The target is SixA, a putative phosphohistidine phosphatase from Thioalkalivibrio.

Target sequence: MSNDQNPGLTLIIVRHSQAEDAERFAQTGRPDCERPLTEQGIKRMNRAAKGLRKLLGGADRVLTSPCARAEHTARILARALDDGAVESIEVLAPGAEPETVAQALTDASVQGVVLLVGHEPDLSRLIAWLCTGRKTPMVDMKKGAACAVHFDAAVDKGRGTILWLMTQAQLRKL

Starting minibinder sequence: MKKKLHQEGVLIYKGETIEYAFDIPMSGSAATLHNKIYKEAKKVLKKNGIPASEVLIENNDIEVKDVDEEN

Here is the predicted structure of the unmutated complex.
């Protein structure tokens, strides 16, 4: 049931699905950011996205790292959730810092249910920072997993509450 | 066949571990499963006198289960 005072913000933090092997892809000479999802990664994420649809009903915004594997994951999720456009933001690219991500969310005035698609170890550091104010990881984000972090007020360090963490396999079973 | 979502886990607050579990129906309501989880989680925090912002989830397990018929 929706919060009738100030619904706040729920971040659905998602690690991109299975991508091609990094070492083998590096042999192509292409930038790592172009490394795509595997066929299996696409299939698994489509199934997990259906579970996320049952869990969330929809999303207000879908923000993603510009890397191919993250953007593709985000498009699969956006299609399943019938939300707005997928937005690529550089702050979620590999090496993302929690403070920079939080500032971007504040600057964009996000509210409601917002998906963030990114990379490890950045996402585990972000979750820790949002929930405890420290960057020491407290959860391990498997490929395709999703973690819900809720804020009654503004996004800031130590202000988040984890509501659930589901692996890609768990999402597929909803 | 009726289904429920079962969530259980361990919360950590000020060095203490708190085990919790709840069930929510997967059908019959317009509210999303996420919003139902949110409401149950808030009840757990309130029942234990825990402010939301300092709770760490050590682990949670979520699975879909069949609801038994009455005997």
């Amino acid at each position: 049931m929706s919060n009738d005072q100030n619904p706040g913000l729920t971040l659905i933090i998602v690690r991109h699905s299975q991508a091609e092997d990094a070492e083998r892809f590096a042999q192509t000479g292409r930038p790592d950011c172009e490394r795509p999802l595997t066929e299996q990664g696409i299939k698994r994420m489509n199934r997990a996205a259906k579970g996320l649809r049952k869990l969330l009903g929809g999303a207000d915004r879908v923000l993603t790292s510009p890397c191919a594997r993250a953007e593709h994951t985000a498009r699969i999720l956006a299609r399943a959730l019938d939300d707005g456009a997928v937005e690529s933001i550089e702050v979620l690219a590999p090496g993302a810092e929690p403070e920079t991500v939080a500032q971007a969310l504040t600057d964009a005035s996000v509210q409601g249910v917002v998906l963030l698609v990114g990379h490890e170890p950045d996402l585990s550091r972000l979750i820790a920072w949002l929930c405890t104010g420290r960057k020491t990881p407290m959860v391990d984000m498997k490929k395709g997993a999703a973690c819900a972090v809720h804020f009654d007020a503004a996004v800031d360090k130590g202000r988040g509450t984890i509501l659930w963490l589901m692996t890609q396999a768990q999402l597929r079973k909803l | 066949m009726k289904k429920k979502l079962h969530q259980e886990g361990v919360l950590i607050y000020k060095g203490e571990t708190i085990e919790y579990a709840f069930d929510i129906p997967m059908s019959g309501s317009a509210a999303t499963l996420h919003n139902k989880i949110y409401k149950e989680a808030k009840k757990v925090l309130k029942k234990n006198g825990i402010p939301a912002s300092e709770v760490l989830i050590e682990n949670n397990d979520i699975e879909v289960k069949d609801v038994d018929e009455e005997n």

All structures and effects described here are computed predictions, and real binding may differ.

## Round 1: position 33

The first swap is L to I at position 33, where the binder's helix meets target L55 through packing and a backbone hydrogen bond. It is expected to enhance affinity greatly and is kept. I33 has no stable contact, but the binder shifts, bringing its A30 against target L56 and V113 and its A31 against P7. The benefit probably comes from this repositioning.

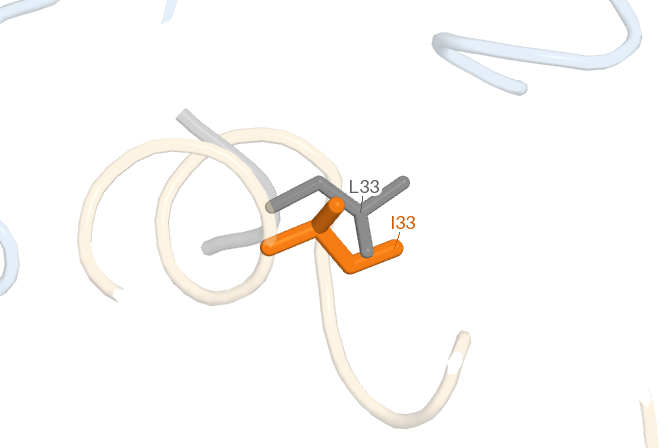
L to I at position 33, with the old side chain gray, the new orange, and no target residue (blue elsewhere) near enough to draw. In every panel, a dashed line is a polar contact in that particular model; some don't hold up in repeat predictions, and the text doesn't count them.

## Round 2: position 59

Next comes N to F at position 59, a third-strand site without lasting target contact. The swap is predicted to be very harmful and is dropped. F59 also finds no partner, so the contacts leave this unexplained.

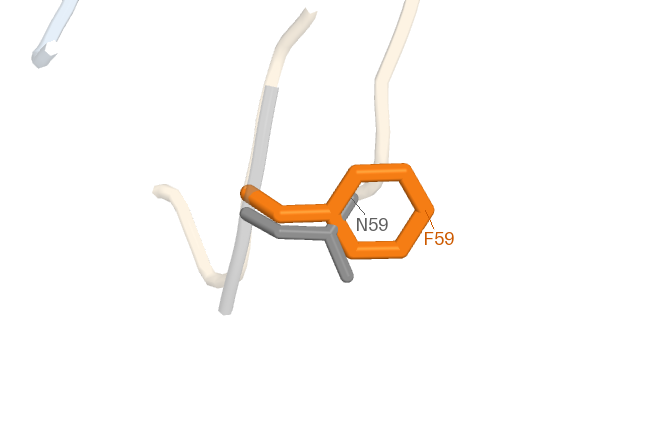
N to F at position 59, with no target residue near enough to draw.

## Round 3: positions 38 and 60

Y to R at position 38 accompanies N to D at position 60. Helical Y38 lies against target H150, D152, T161 and L163, hydrogen-bonding to D152. N60, on the third strand, rests on target W164 and hydrogen-bonds to the L165 backbone and, through its own backbone, to Q170. The pair is expected to reduce affinity sharply. No reliable binding arrangement emerges, and neither swap can be singled out.

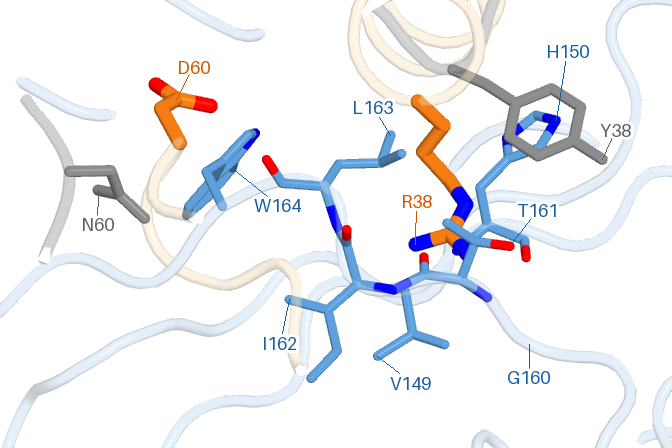
Y to R at position 38 and N to D at position 60, overlaid on the earlier pose near target H150, T161, L163 and W164.

## Round 4: position 41

A to M at position 41 lengthens a helical residue that has no consistent target partner. Predicted to be helpful, it joins I33 in the best design so far. M41 grazes target I162 and L163, and binder H34 regains contact with target L55. The longer nonpolar chain may fill spare room beside the target strand.

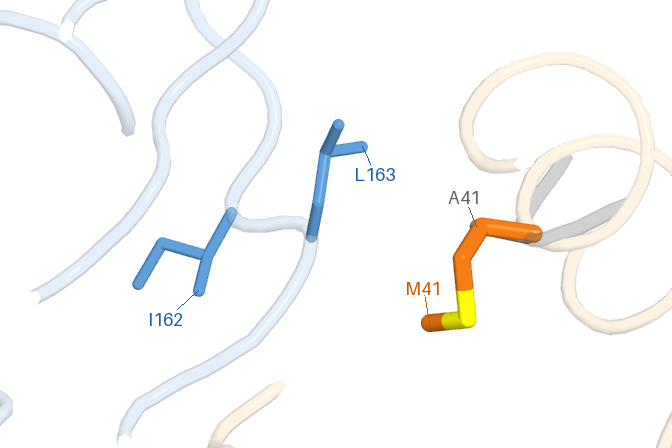
A to M at position 41, beside target I162 and L163.

## Round 5: positions 30 and 38

This round combines A to L at position 30, against target L56 and V113, with Y to K at position 38, on the patch around H150. Together they are predicted to be strongly harmful. L30 keeps alanine's partners, while K38 forms a salt bridge with target D152 but leaves L163. Lost ring packing could be responsible, as could crowding at position 30.

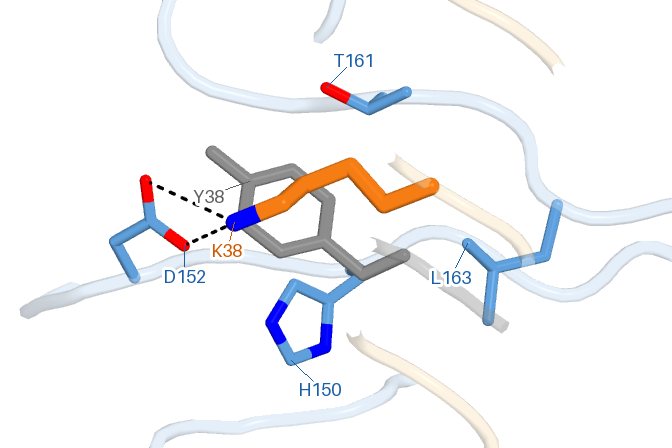
Y to K at position 38, with target H150, D152, T161 and L163.

## Round 6: position 57

I to A at position 57 shortens a third-strand side chain resting on target I162 and W164. This is expected to reduce affinity. A57 only brushes I162, suggesting that these hydrophobic residues need a partner with more reach.

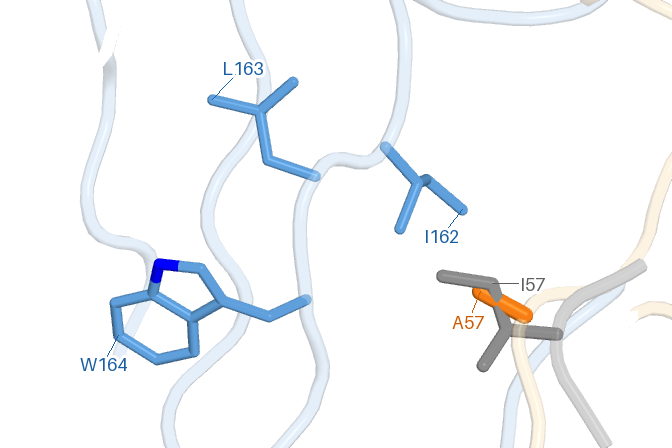
I to A at position 57, with target I162, L163 and W164.

## Round 7: position 30

A to W at position 30 replaces the methyl group facing target L56 and V113. The change is predicted to be highly harmful. W30 spreads over target K54 through G57, while binder M26, A31 and I62 lose contact with L55, G112 and L174, respectively. The bulky ring seems to disturb packing elsewhere.

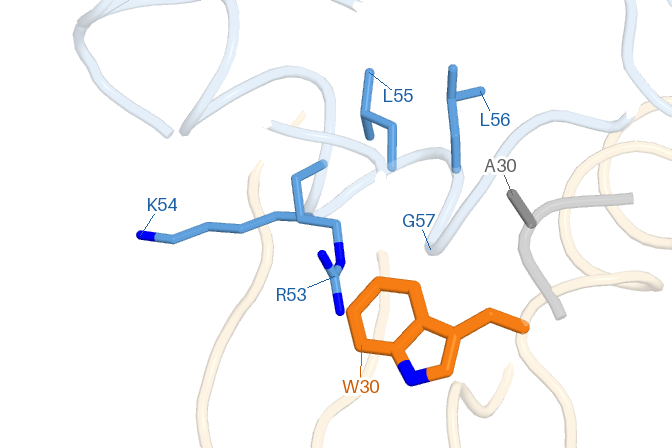
A to W at position 30, along target R53 through G57.

## Round 8: position 38

Y to Q at position 38 exchanges the ring covering target H150, D152, T161 and L163 for an amide. It is expected to reduce affinity greatly. Q38 touches H150 and hydrogen-bonds to T161 but loses D152 and L163, apparently because it cannot span the patch.

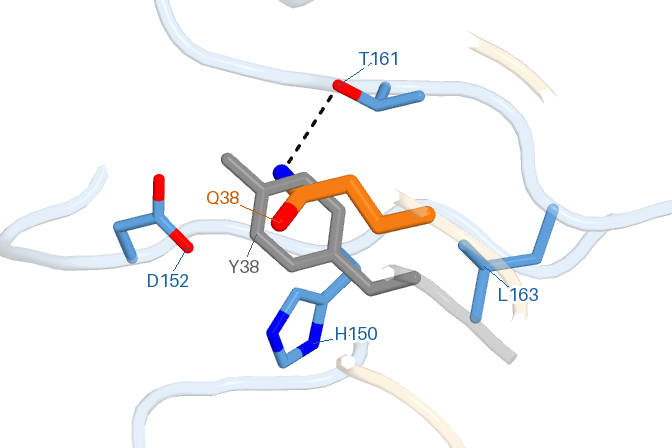
Y to Q at position 38, facing target H150, D152, T161 and L163.

## Round 9: position 60

N to L at position 60 alters the residue that touches target W164 and hydrogen-bonds to L165 and Q170. The swap is predicted to be very harmful. The binder shifts, L60 settles on target I162, and binder A30 leaves L56 and V113. Leucine's side chain cannot hydrogen-bond to the target backbone, which probably removes an anchor.

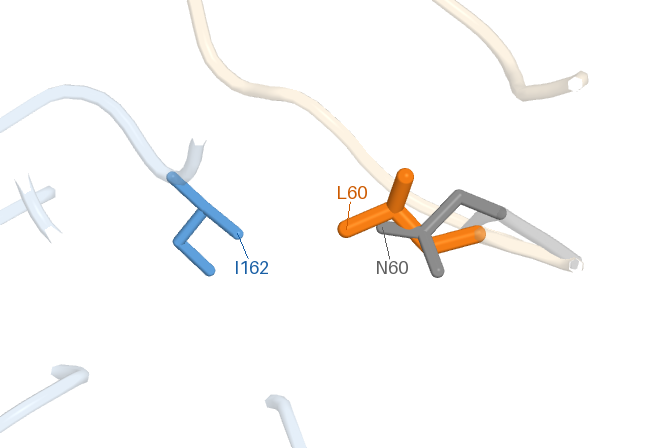
N to L at position 60, near target I162.

## Round 10: positions 26 and 60

M to L at position 26, a loop site touching target L55, is paired with N to H at position 60, beside W164, L165 and Q170. The combination is expected to reduce affinity substantially. L26 merely skims target K54. H60 keeps its neighbours but lacks the hydrogen bond to L165, and either loss could contribute.

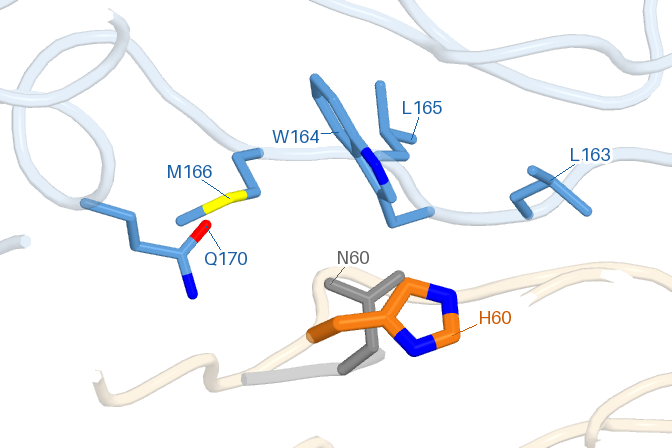
N to H at position 60, with target W164, L165 and Q170.

## Round 11: position 38

Y to R at position 38 now appears alone, replacing the ring on target H150, D152, T161 and L163. It is predicted to be strongly harmful. R38 retains H150 and L163 and loses T161, and both it and binder K42 form salt bridges with D152. Charge pairing seems a poor substitute for tyrosine's fit.

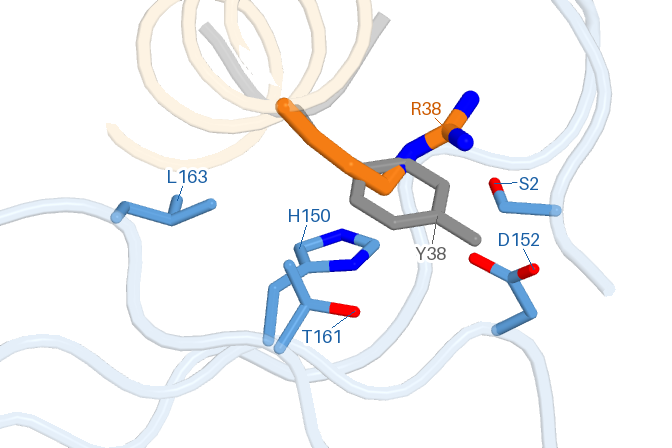
Y to R at position 38, among target H150, D152, T161 and L163.

## Round 12: position 53

S to D at position 53 adds charge to a loop lightly touching target C131, T132 and R134. It is predicted to be harmless but brings no clear gain, so serine stays. D53 rests on T132 without a salt bridge to R134, perhaps explaining why the charge matters little.

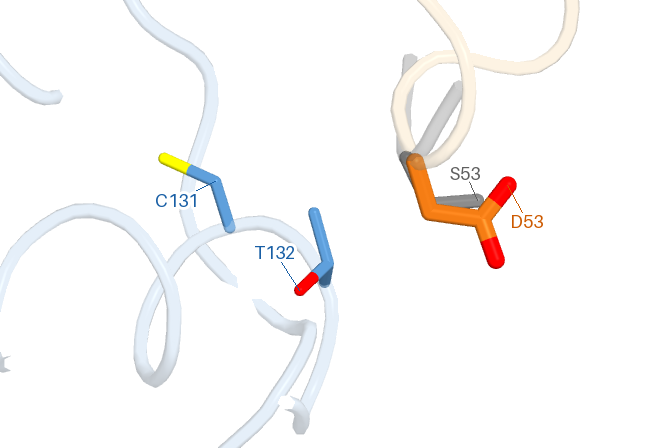
S to D at position 53, beside target C131 and T132.

## Round 13: positions 38 and 60

Y to R at position 38 and N to K at position 60 change the residues facing target H150 and W164, respectively. Jointly they are expected to reduce affinity sharply. R38 again pairs with target D152, K60 only grazes Q170, and binder N59 takes over the hydrogen bond to the L165 backbone. Since R38 alone carries a large predicted penalty, lysine's share is uncertain.

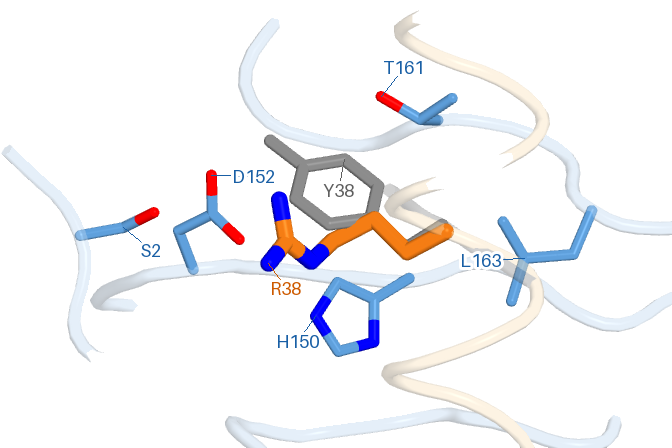
Y to R at position 38, near target H150, D152, T161 and L163.

## Round 14: positions 38 and 39

Y to V at position 38, on the target's H150 patch, comes with K to L at position 39, which skims target S2 and N3. The pair is predicted to be highly harmful. V38 reaches only H150 and L163, and L39 has no stable partner. Valine's short reach is a plausible cause, though not an isolated one.

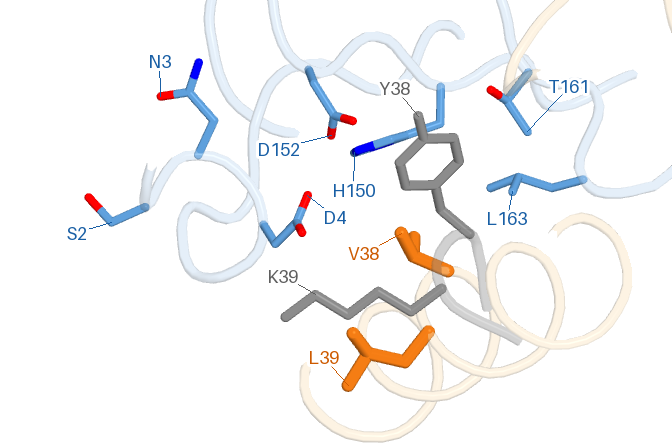
Y to V at position 38 and K to L at position 39, with target S2, N3, H150 and L163.

## Round 15: positions 42 and 52

The swaps are K to M at position 42, a helical site without lasting contact, and A to P at position 52, in a loop brushing target T161. They are expected to enhance affinity, and both enter the best design so far. Each new residue only grazes T161, so contacts explain little. Proline may stiffen the loop, but neither swap is tested alone.

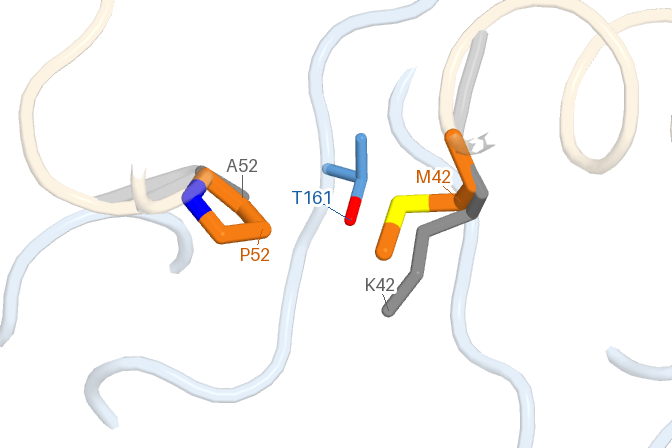
K to M at position 42 and A to P at position 52, near target T161.

## Round 16: position 7

Q to H at position 7 changes a first-strand residue hydrogen-bonded to the backbone of target L163. Affinity is expected to stay about the same, and glutamine is retained. H7 makes an equivalent bond, which probably explains the tolerance.

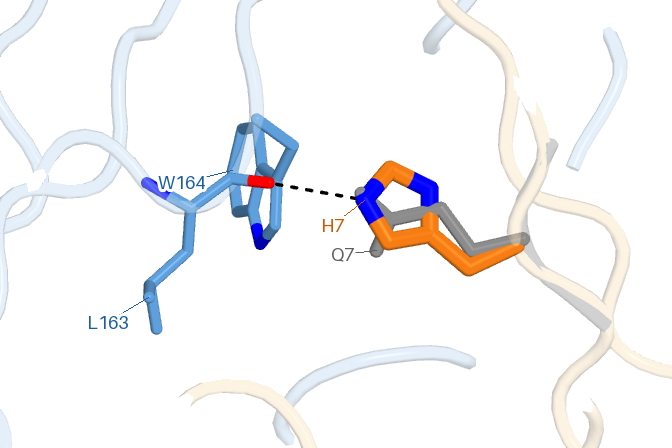
Q to H at position 7, beside target L163 and W164.

## Round 17: position 38

Y to L at position 38 puts an aliphatic chain where the ring meets target H150, D152, T161 and L163. This is predicted to be very harmful. L38 keeps all those partners except D152, while binder A31 loses target P7 and G112. Hydrophobic packing alone appears insufficient here.

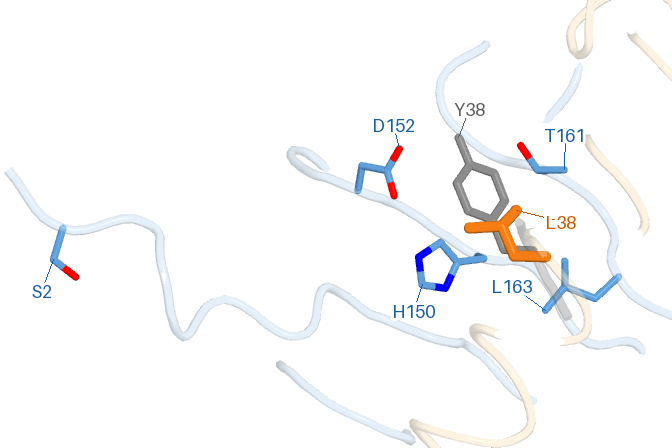
Y to L at position 38, against target H150, D152, T161 and L163.

## What the predictions favor

The best design overall carries I33, M41, M42 and P52, a combination expected to enhance affinity greatly over the start.

Final sequence: MKKKLHQEGVLIYKGETIEYAFDIPMSGSAATIHNKIYKEMMKVLKKNGIPPSEVLIENNDIEVKDVDEEN

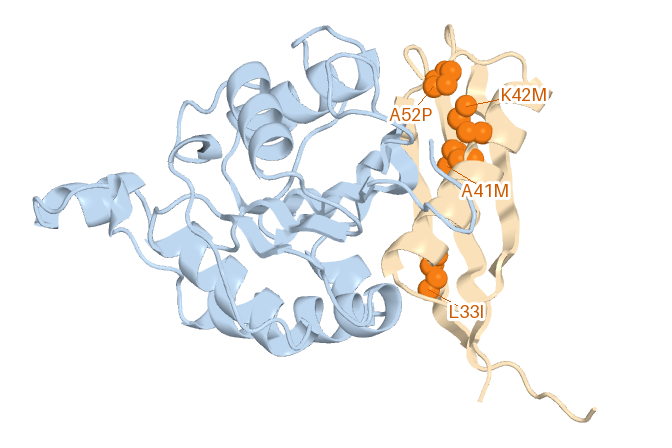
The final complex, with the target pale blue, the binder pale orange and the changed side chains as orange spheres.

The predictions favor a binder whose helix and third strand cover the target's strand residues T161 through M166 and its helical L55 and L56. Position 38 calls for tyrosine, which combines broad ring packing with a hydrogen bond to target D152. Position 60 suits asparagine, whose amide bonds to the backbone of target L165, and position 57 needs a hydrophobic chain that reaches W164. Binder H34 and I62 also lie against target L55 and W164, though neither is varied.

Away from these main contacts, the predictions prefer isoleucine at 33, methionine at 41, and M42 together with P52, while position 7 accepts glutamine or histidine and position 53 serine or aspartate. They argue against a bulky ring at 30, phenylalanine at 59, shortening I57, giving up the amide of N60, and trading Y38 for a salt bridge or a smaller side chain.